# Side-chain requirements of a nanobody interface with a Caldisphaera regulator

A proline, the second of a consecutive pair in a loop, is the most distinctive residue of the site examined here. The target is a putative transcriptional regulator from Caldisphaera, possibly a single domain of it, and the binder is a nanobody. Every structure and binding outcome described comes from computational prediction, and none has been measured experimentally.

Target sequence: MSQDKCELTQNLWEKLAKKWTLAVVYNLGKSNGSGFNELKNNIGNISPSSLVERLTELESMGIIKREVIPNKPPRVLYKLTKKGEELYNILDQLVSWYLKNSEVIIGNKEIA

Starting nanobody: EVQLVESGGGLVQAGGSLRLSCVASGIKFFIGENAWYRQPPGNERDWVATIILGEAFYADSVKGRFTVSRDNAKNTLYLQMNSLEPEDTATYYCWDEVYDIWGQGTLVTVSS

Residues are numbered sequentially along each chain, without an antibody numbering scheme. The proline is the target's Pro74, in a loop with Pro70, Lys72 and Pro73. The site continues across strand residues Arg66, Val68 and Val76 to helical residues Phe36, Asn37, Pro48, Ser49 and Val52. All substitutions are in the binder, and each variant is made from, and compared with, the best design so far.

## 1. Thr50Trp

The binder's Thr50, in CDR2, rests against the target's Pro74. With tryptophan in its place, the modelled interface deteriorates. No reliable binding pose emerges, perhaps because the indole is too large for the space beside the proline.

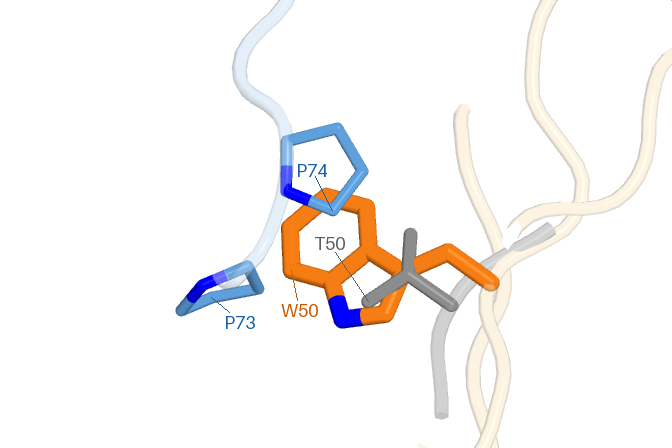
Thr50Trp beside Pro73 and Pro74, with the old side chain in gray, the new one in orange and target residues in blue. Only one of the repeated predictions is pictured each time, with dashes for its possible hydrogen bonds; some don't hold up in repeat predictions, and the text doesn't count them.

## 2. Thr50Asn

Asparagine replaces the same threonine at the target's Pro74. Again the modelled interface deteriorates, and the binder's placement is uncertain. Asparagine is close to threonine in size, so bulk is unlikely to be the whole explanation; threonine's methyl group may suit the proline ring better than an amide does.

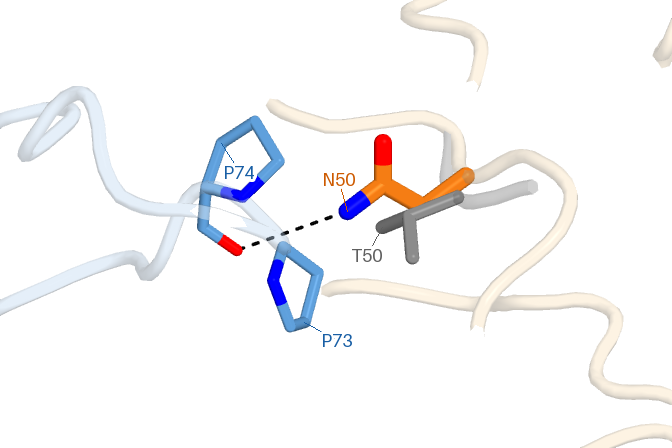
Thr50Asn with the target's Pro73 and Pro74.

## 3. Phe57Leu + Asp100Gln

Phe57, in CDR2, lies against the target's Val68 and Pro74, while Asp100, in CDR3, has no consistent partner. The modelled interface deteriorates sharply, leaving no dependable pose. Loss of the aromatic ring is a plausible cause, but the two substitutions cannot be separated.

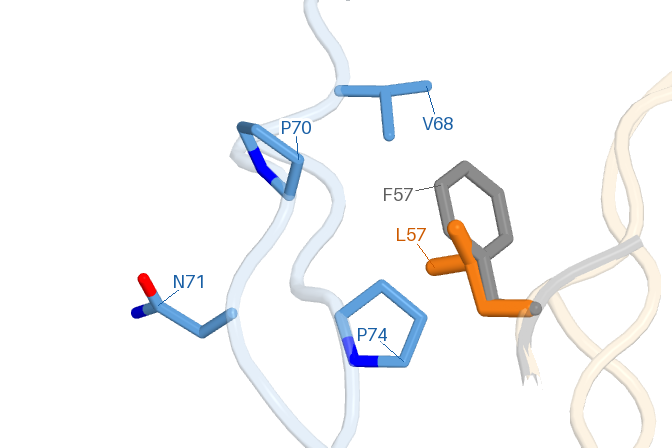
Phe57Leu, overlaid on the earlier design's pose, with the target's Val68, Pro70, Asn71 and Pro74.

## 4. Phe57Thr + Asp100Gly

Threonine now replaces the ring that meets the target's Val68 and Pro74, and glycine replaces the unengaged aspartate. A large deterioration of the modelled interface follows, again without a trustworthy pose. Threonine offers much less nonpolar surface and glycine may loosen CDR3, so either could contribute.

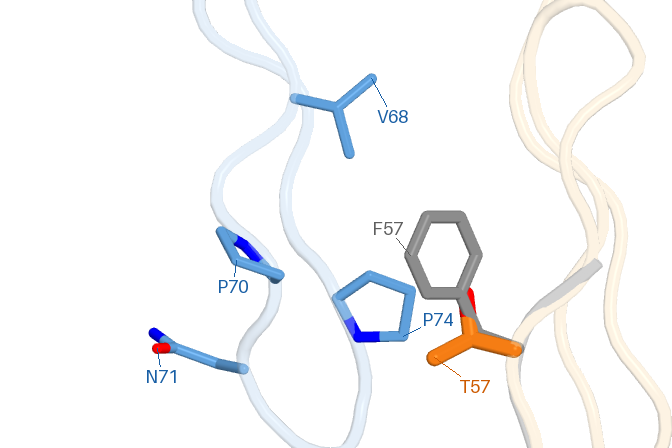
Phe57Thr, overlaid on the earlier design's pose, near the target's Val68, Pro70, Asn71 and Pro74.

## 5. Glu33Leu

Glu33, in CDR1, only grazes the target's Pro74, Arg75 and Val76. With leucine, the modelled interface improves, and this variant becomes the best design so far. Leu33 is still only in marginal contact with Pro74 and Val76, so the contacts explain little. Removing a charge from largely nonpolar surroundings may lower the cost of shedding water.

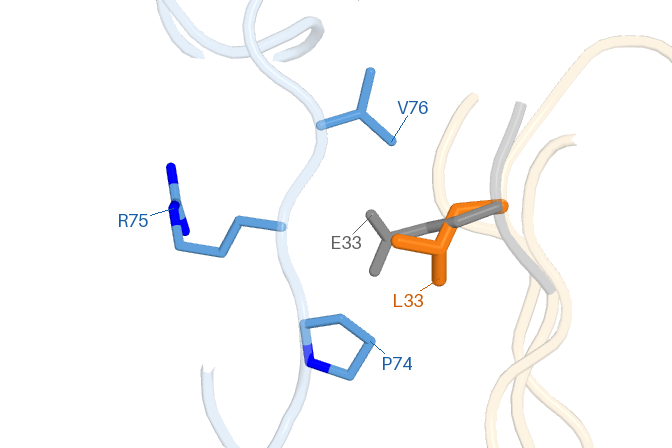
Glu33Leu with the target's Pro74, Arg75 and Val76.

## 6. Val98Ile

Val98, in CDR3, sits against the target's Phe36 and Val52. Isoleucine leaves the modelled interface essentially unchanged and is not retained here. It meets the same partners, suggesting that this hydrophobic patch accepts an extra carbon without rewarding it.

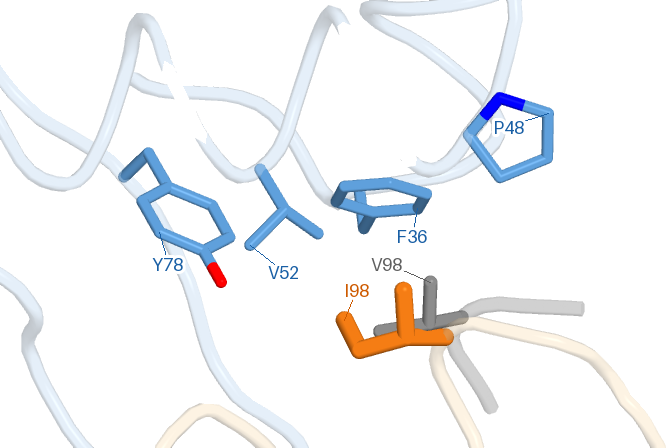
Val98Ile among the target's Phe36, Pro48, Val52 and Tyr78.

## 7. Ile31Pro + Phe57Ser

Ile31, in CDR1, contacts the target's Val52 and forms a backbone hydrogen bond to its Arg66; Phe57 covers the target's Val68 and Pro74. The modelled interface deteriorates severely, and the binder cannot be placed with confidence. Proline may distort CDR1, while serine removes the aromatic surface, and their shares of the loss are unknown.

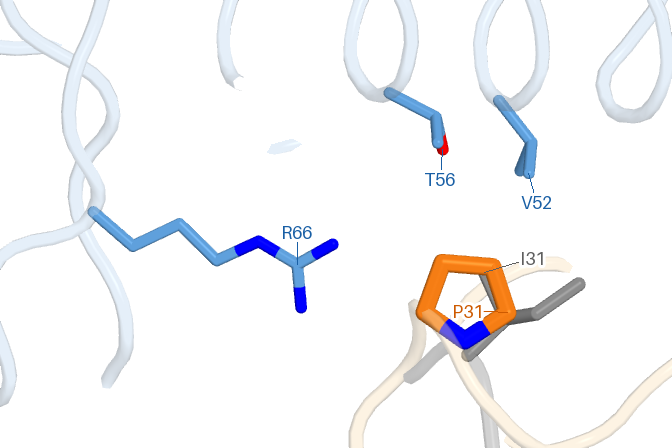
Ile31Pro with the target's Val52, Thr56 and Arg66.

## 8. Ile52Phe

The binder's Ile52, in CDR2, touches the target's Val68, Pro74 and Val76. When it becomes phenylalanine, the modelled interface deteriorates. The ring keeps both valines and reaches Arg66 but loses Pro74, which suggests that it is too bulky to settle where isoleucine does.

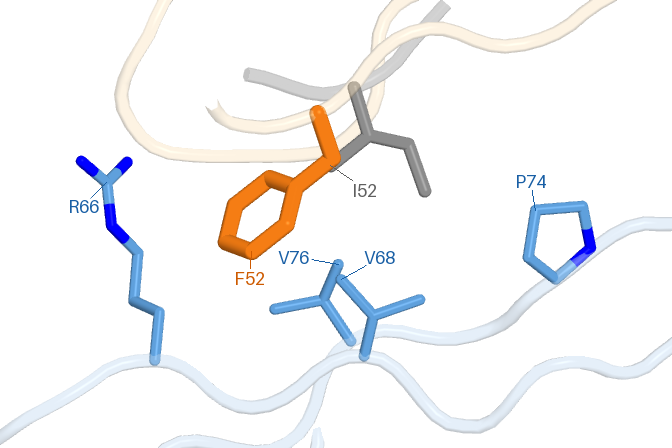
Ile52Phe with the target's Arg66, Val68, Pro74 and Val76.

## 9. Tyr99Lys

Tyr99, in CDR3, leans on the target's Pro48. Lysine causes the modelled interface to deteriorate greatly, with no credible pose remaining. Aromatic faces associate well with proline rings, and a flexible, charged chain is probably a poor replacement.

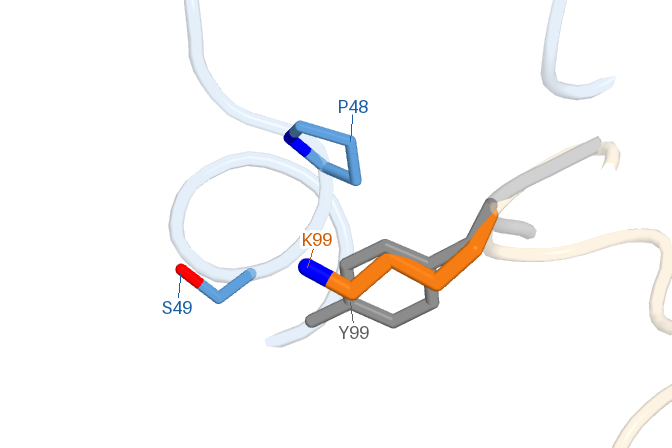
Tyr99Lys, overlaid on the earlier design's pose, beside the target's Pro48 and Ser49.

## 10. Phe57Met

This variant changes only Phe57, the binder's contact with the target's Val68 and Pro74. The modelled interface deteriorates. Methionine still reaches both residues, so hydrophobic contact alone seems insufficient. A preference for a flat, rigid ring would also fit the leucine, threonine and serine variants, although each carries a second substitution.

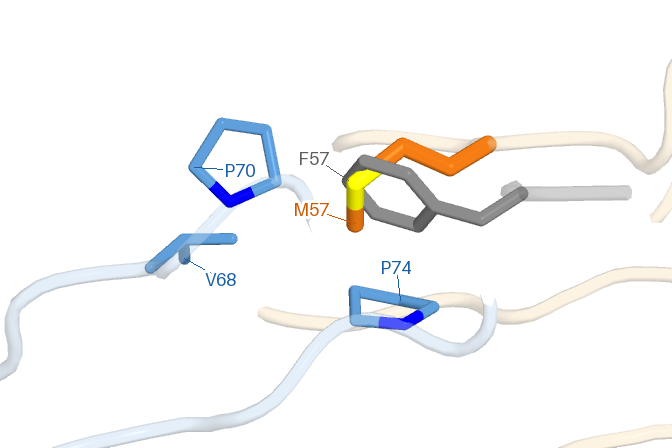
Phe57Met with the target's Val68, Pro70 and Pro74.

## 11. Tyr99Val

Valine replaces the tyrosine at the target's Pro48. The modelled interface deteriorates, though less than with lysine. Val99 only brushes the proline, and together the two variants suggest that this position needs both reach and a broad, uncharged face.

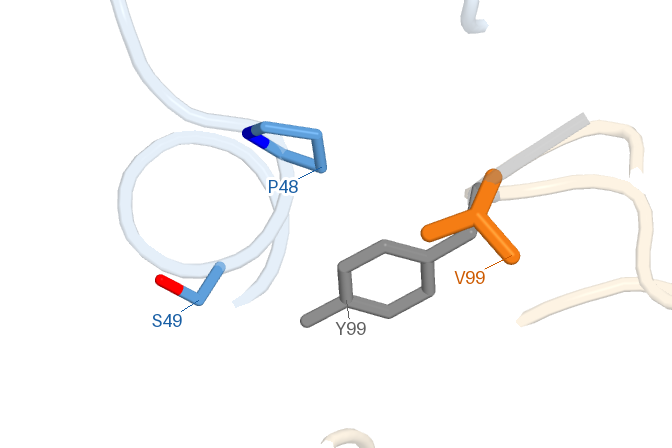
Tyr99Val beside the target's Pro48 and Ser49.

## 12. Leu53Asp

Leu53, in CDR2, lies along the target's Arg66. The modelled interface improves with aspartate, which joins Leu33 in the best design so far. Asp53 forms a salt bridge with Arg66, while the backbone hydrogen bond from the binder's Ile31 to that arginine disappears. Pairing the charges apparently more than compensates.

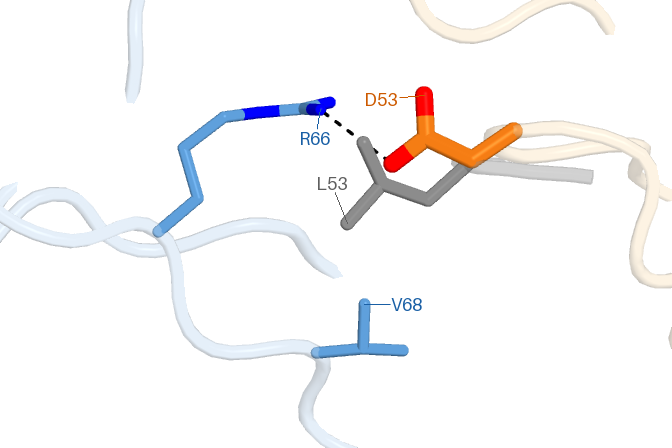
Leu53Asp with the target's Arg66 and Val68.

## 13. Thr50Ile

Isoleucine, branched like threonine but larger and without a hydroxyl, replaces Thr50 at the target's Pro74. The modelled interface deteriorates substantially. Ile50 keeps the proline contact, but the binder's Ile52 loses it, and Ile31 regains its hydrogen bond to the target's Arg66. The added bulk may shift the binder. Given the tryptophan and asparagine results, threonine's particular size, shape and polarity all seem relevant.

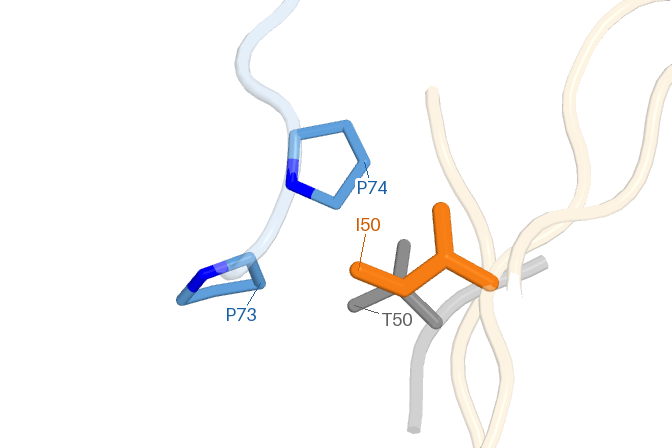
Thr50Ile next to the target's Pro73 and Pro74.

## 14. Tyr58Trp

Tyr58, in CDR2, has only a glancing contact with the target's Lys72. Tryptophan makes no appreciable difference to the modelled interface, and tyrosine stays. The new ring is equally marginal to Lys72, as expected of a peripheral position.

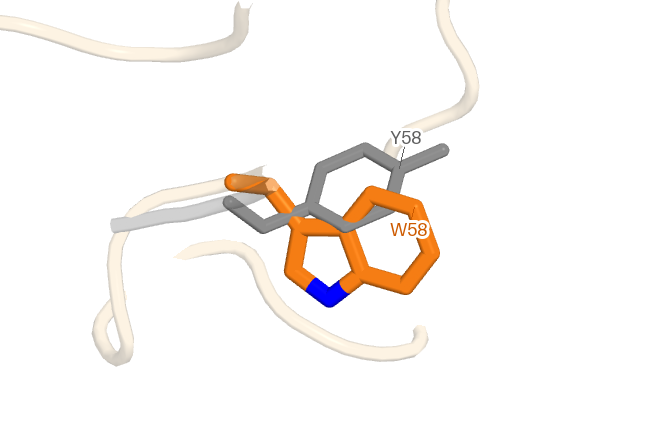
Tyr58Trp, with no target residue near enough to be drawn.

## 15. Ile52Val + Val98Ile

The binder's Ile52 contacts the target's Val68, Pro74 and Val76, and its Val98 contacts the target's Phe36 and Val52. The modelled interface improves, and both substitutions enter the best design so far. The binder's new Val52 retains only Val68, but its Leu33 now settles against the target's Val76; Ile98 keeps the same partners.

A smaller residue at position 52 may make room for Leu33, consistent with the loss seen with phenylalanine. Val98Ile alone was neutral in an earlier design, which points toward Ile52Val, but that substitution is never tested by itself.

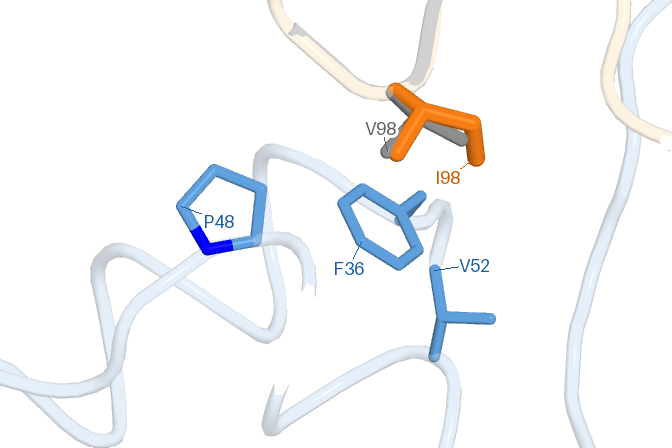
Val98Ile with the target's Phe36, Pro48 and Val52.

## 16. Asp53Trp

Tryptophan replaces Asp53, the salt-bridge partner of the target's Arg66. The modelled interface deteriorates, so aspartate is kept. Trp53 spreads over the target's Arg66, Val68 and Val76, but the salt bridge is gone, as is a contact that the binder's Asp100 had made with the target's Asn37. As with leucine, nonpolar contact here seems worth less than a complementary charge.

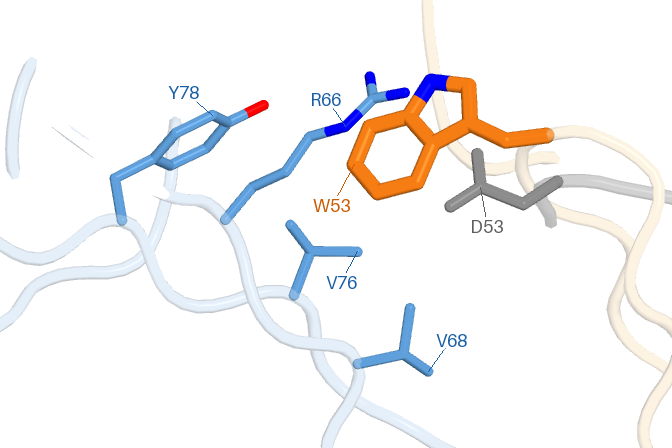
Asp53Trp with the target's Arg66, Val68, Val76 and Tyr78.

## The resulting design and what the target favors

The best design overall is variant 15, carrying Glu33Leu + Ile52Val + Leu53Asp + Val98Ile. Its modelled interface is greatly improved over the starting one and is predicted with confidence.

Final nanobody: EVQLVESGGGLVQAGGSLRLSCVASGIKFFIGLNAWYRQPPGNERDWVATIVDGEAFYADSVKGRFTVSRDNAKNTLYLQMNSLEPEDTATYYCWDEIYDIWGQGTLVTVSS

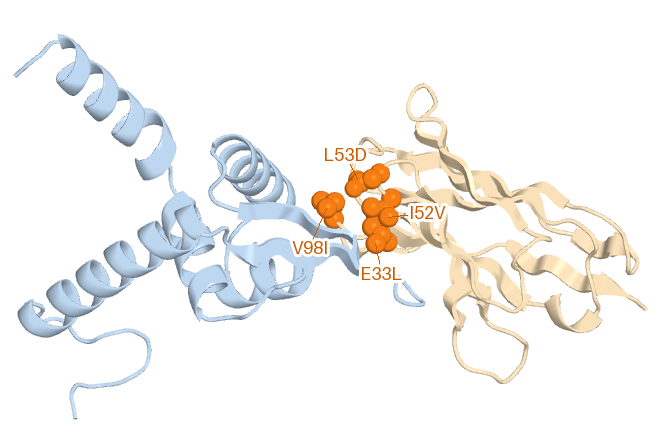
The final complex, with the target in pale blue, the binder in pale orange and side chains that differ from the start as orange spheres.

At the target's proline-rich loop, the predictions favor a close fit. The binder's Thr50 meets Pro74, and its aromatic Phe57 spans Val68, Pro70 and Pro74. In the framework, Trp47 lies against the target's Lys72, Pro73 and Pro74, and Asp60 forms a salt bridge with Lys72, though neither binder residue is varied.

On the target's strands, they favor modest aliphatic side chains and a matching charge: the binder's Leu33 against Val76, its Val52 against Val68, and its Asp53 paired with Arg66. On the helical side, they favor the aromatic Tyr99 against the target's Pro48, and valine or isoleucine at binder position 98 against the target's Phe36 and Val52. The binder's Glu97, through a backbone hydrogen bond, and Asp100 engage the target's Asn37.

The predictions argue against replacing Thr50, removing the rings at binder positions 57 and 99, enlarging position 52, restoring glutamate at 33, or trading the acid at 53 for hydrophobic bulk.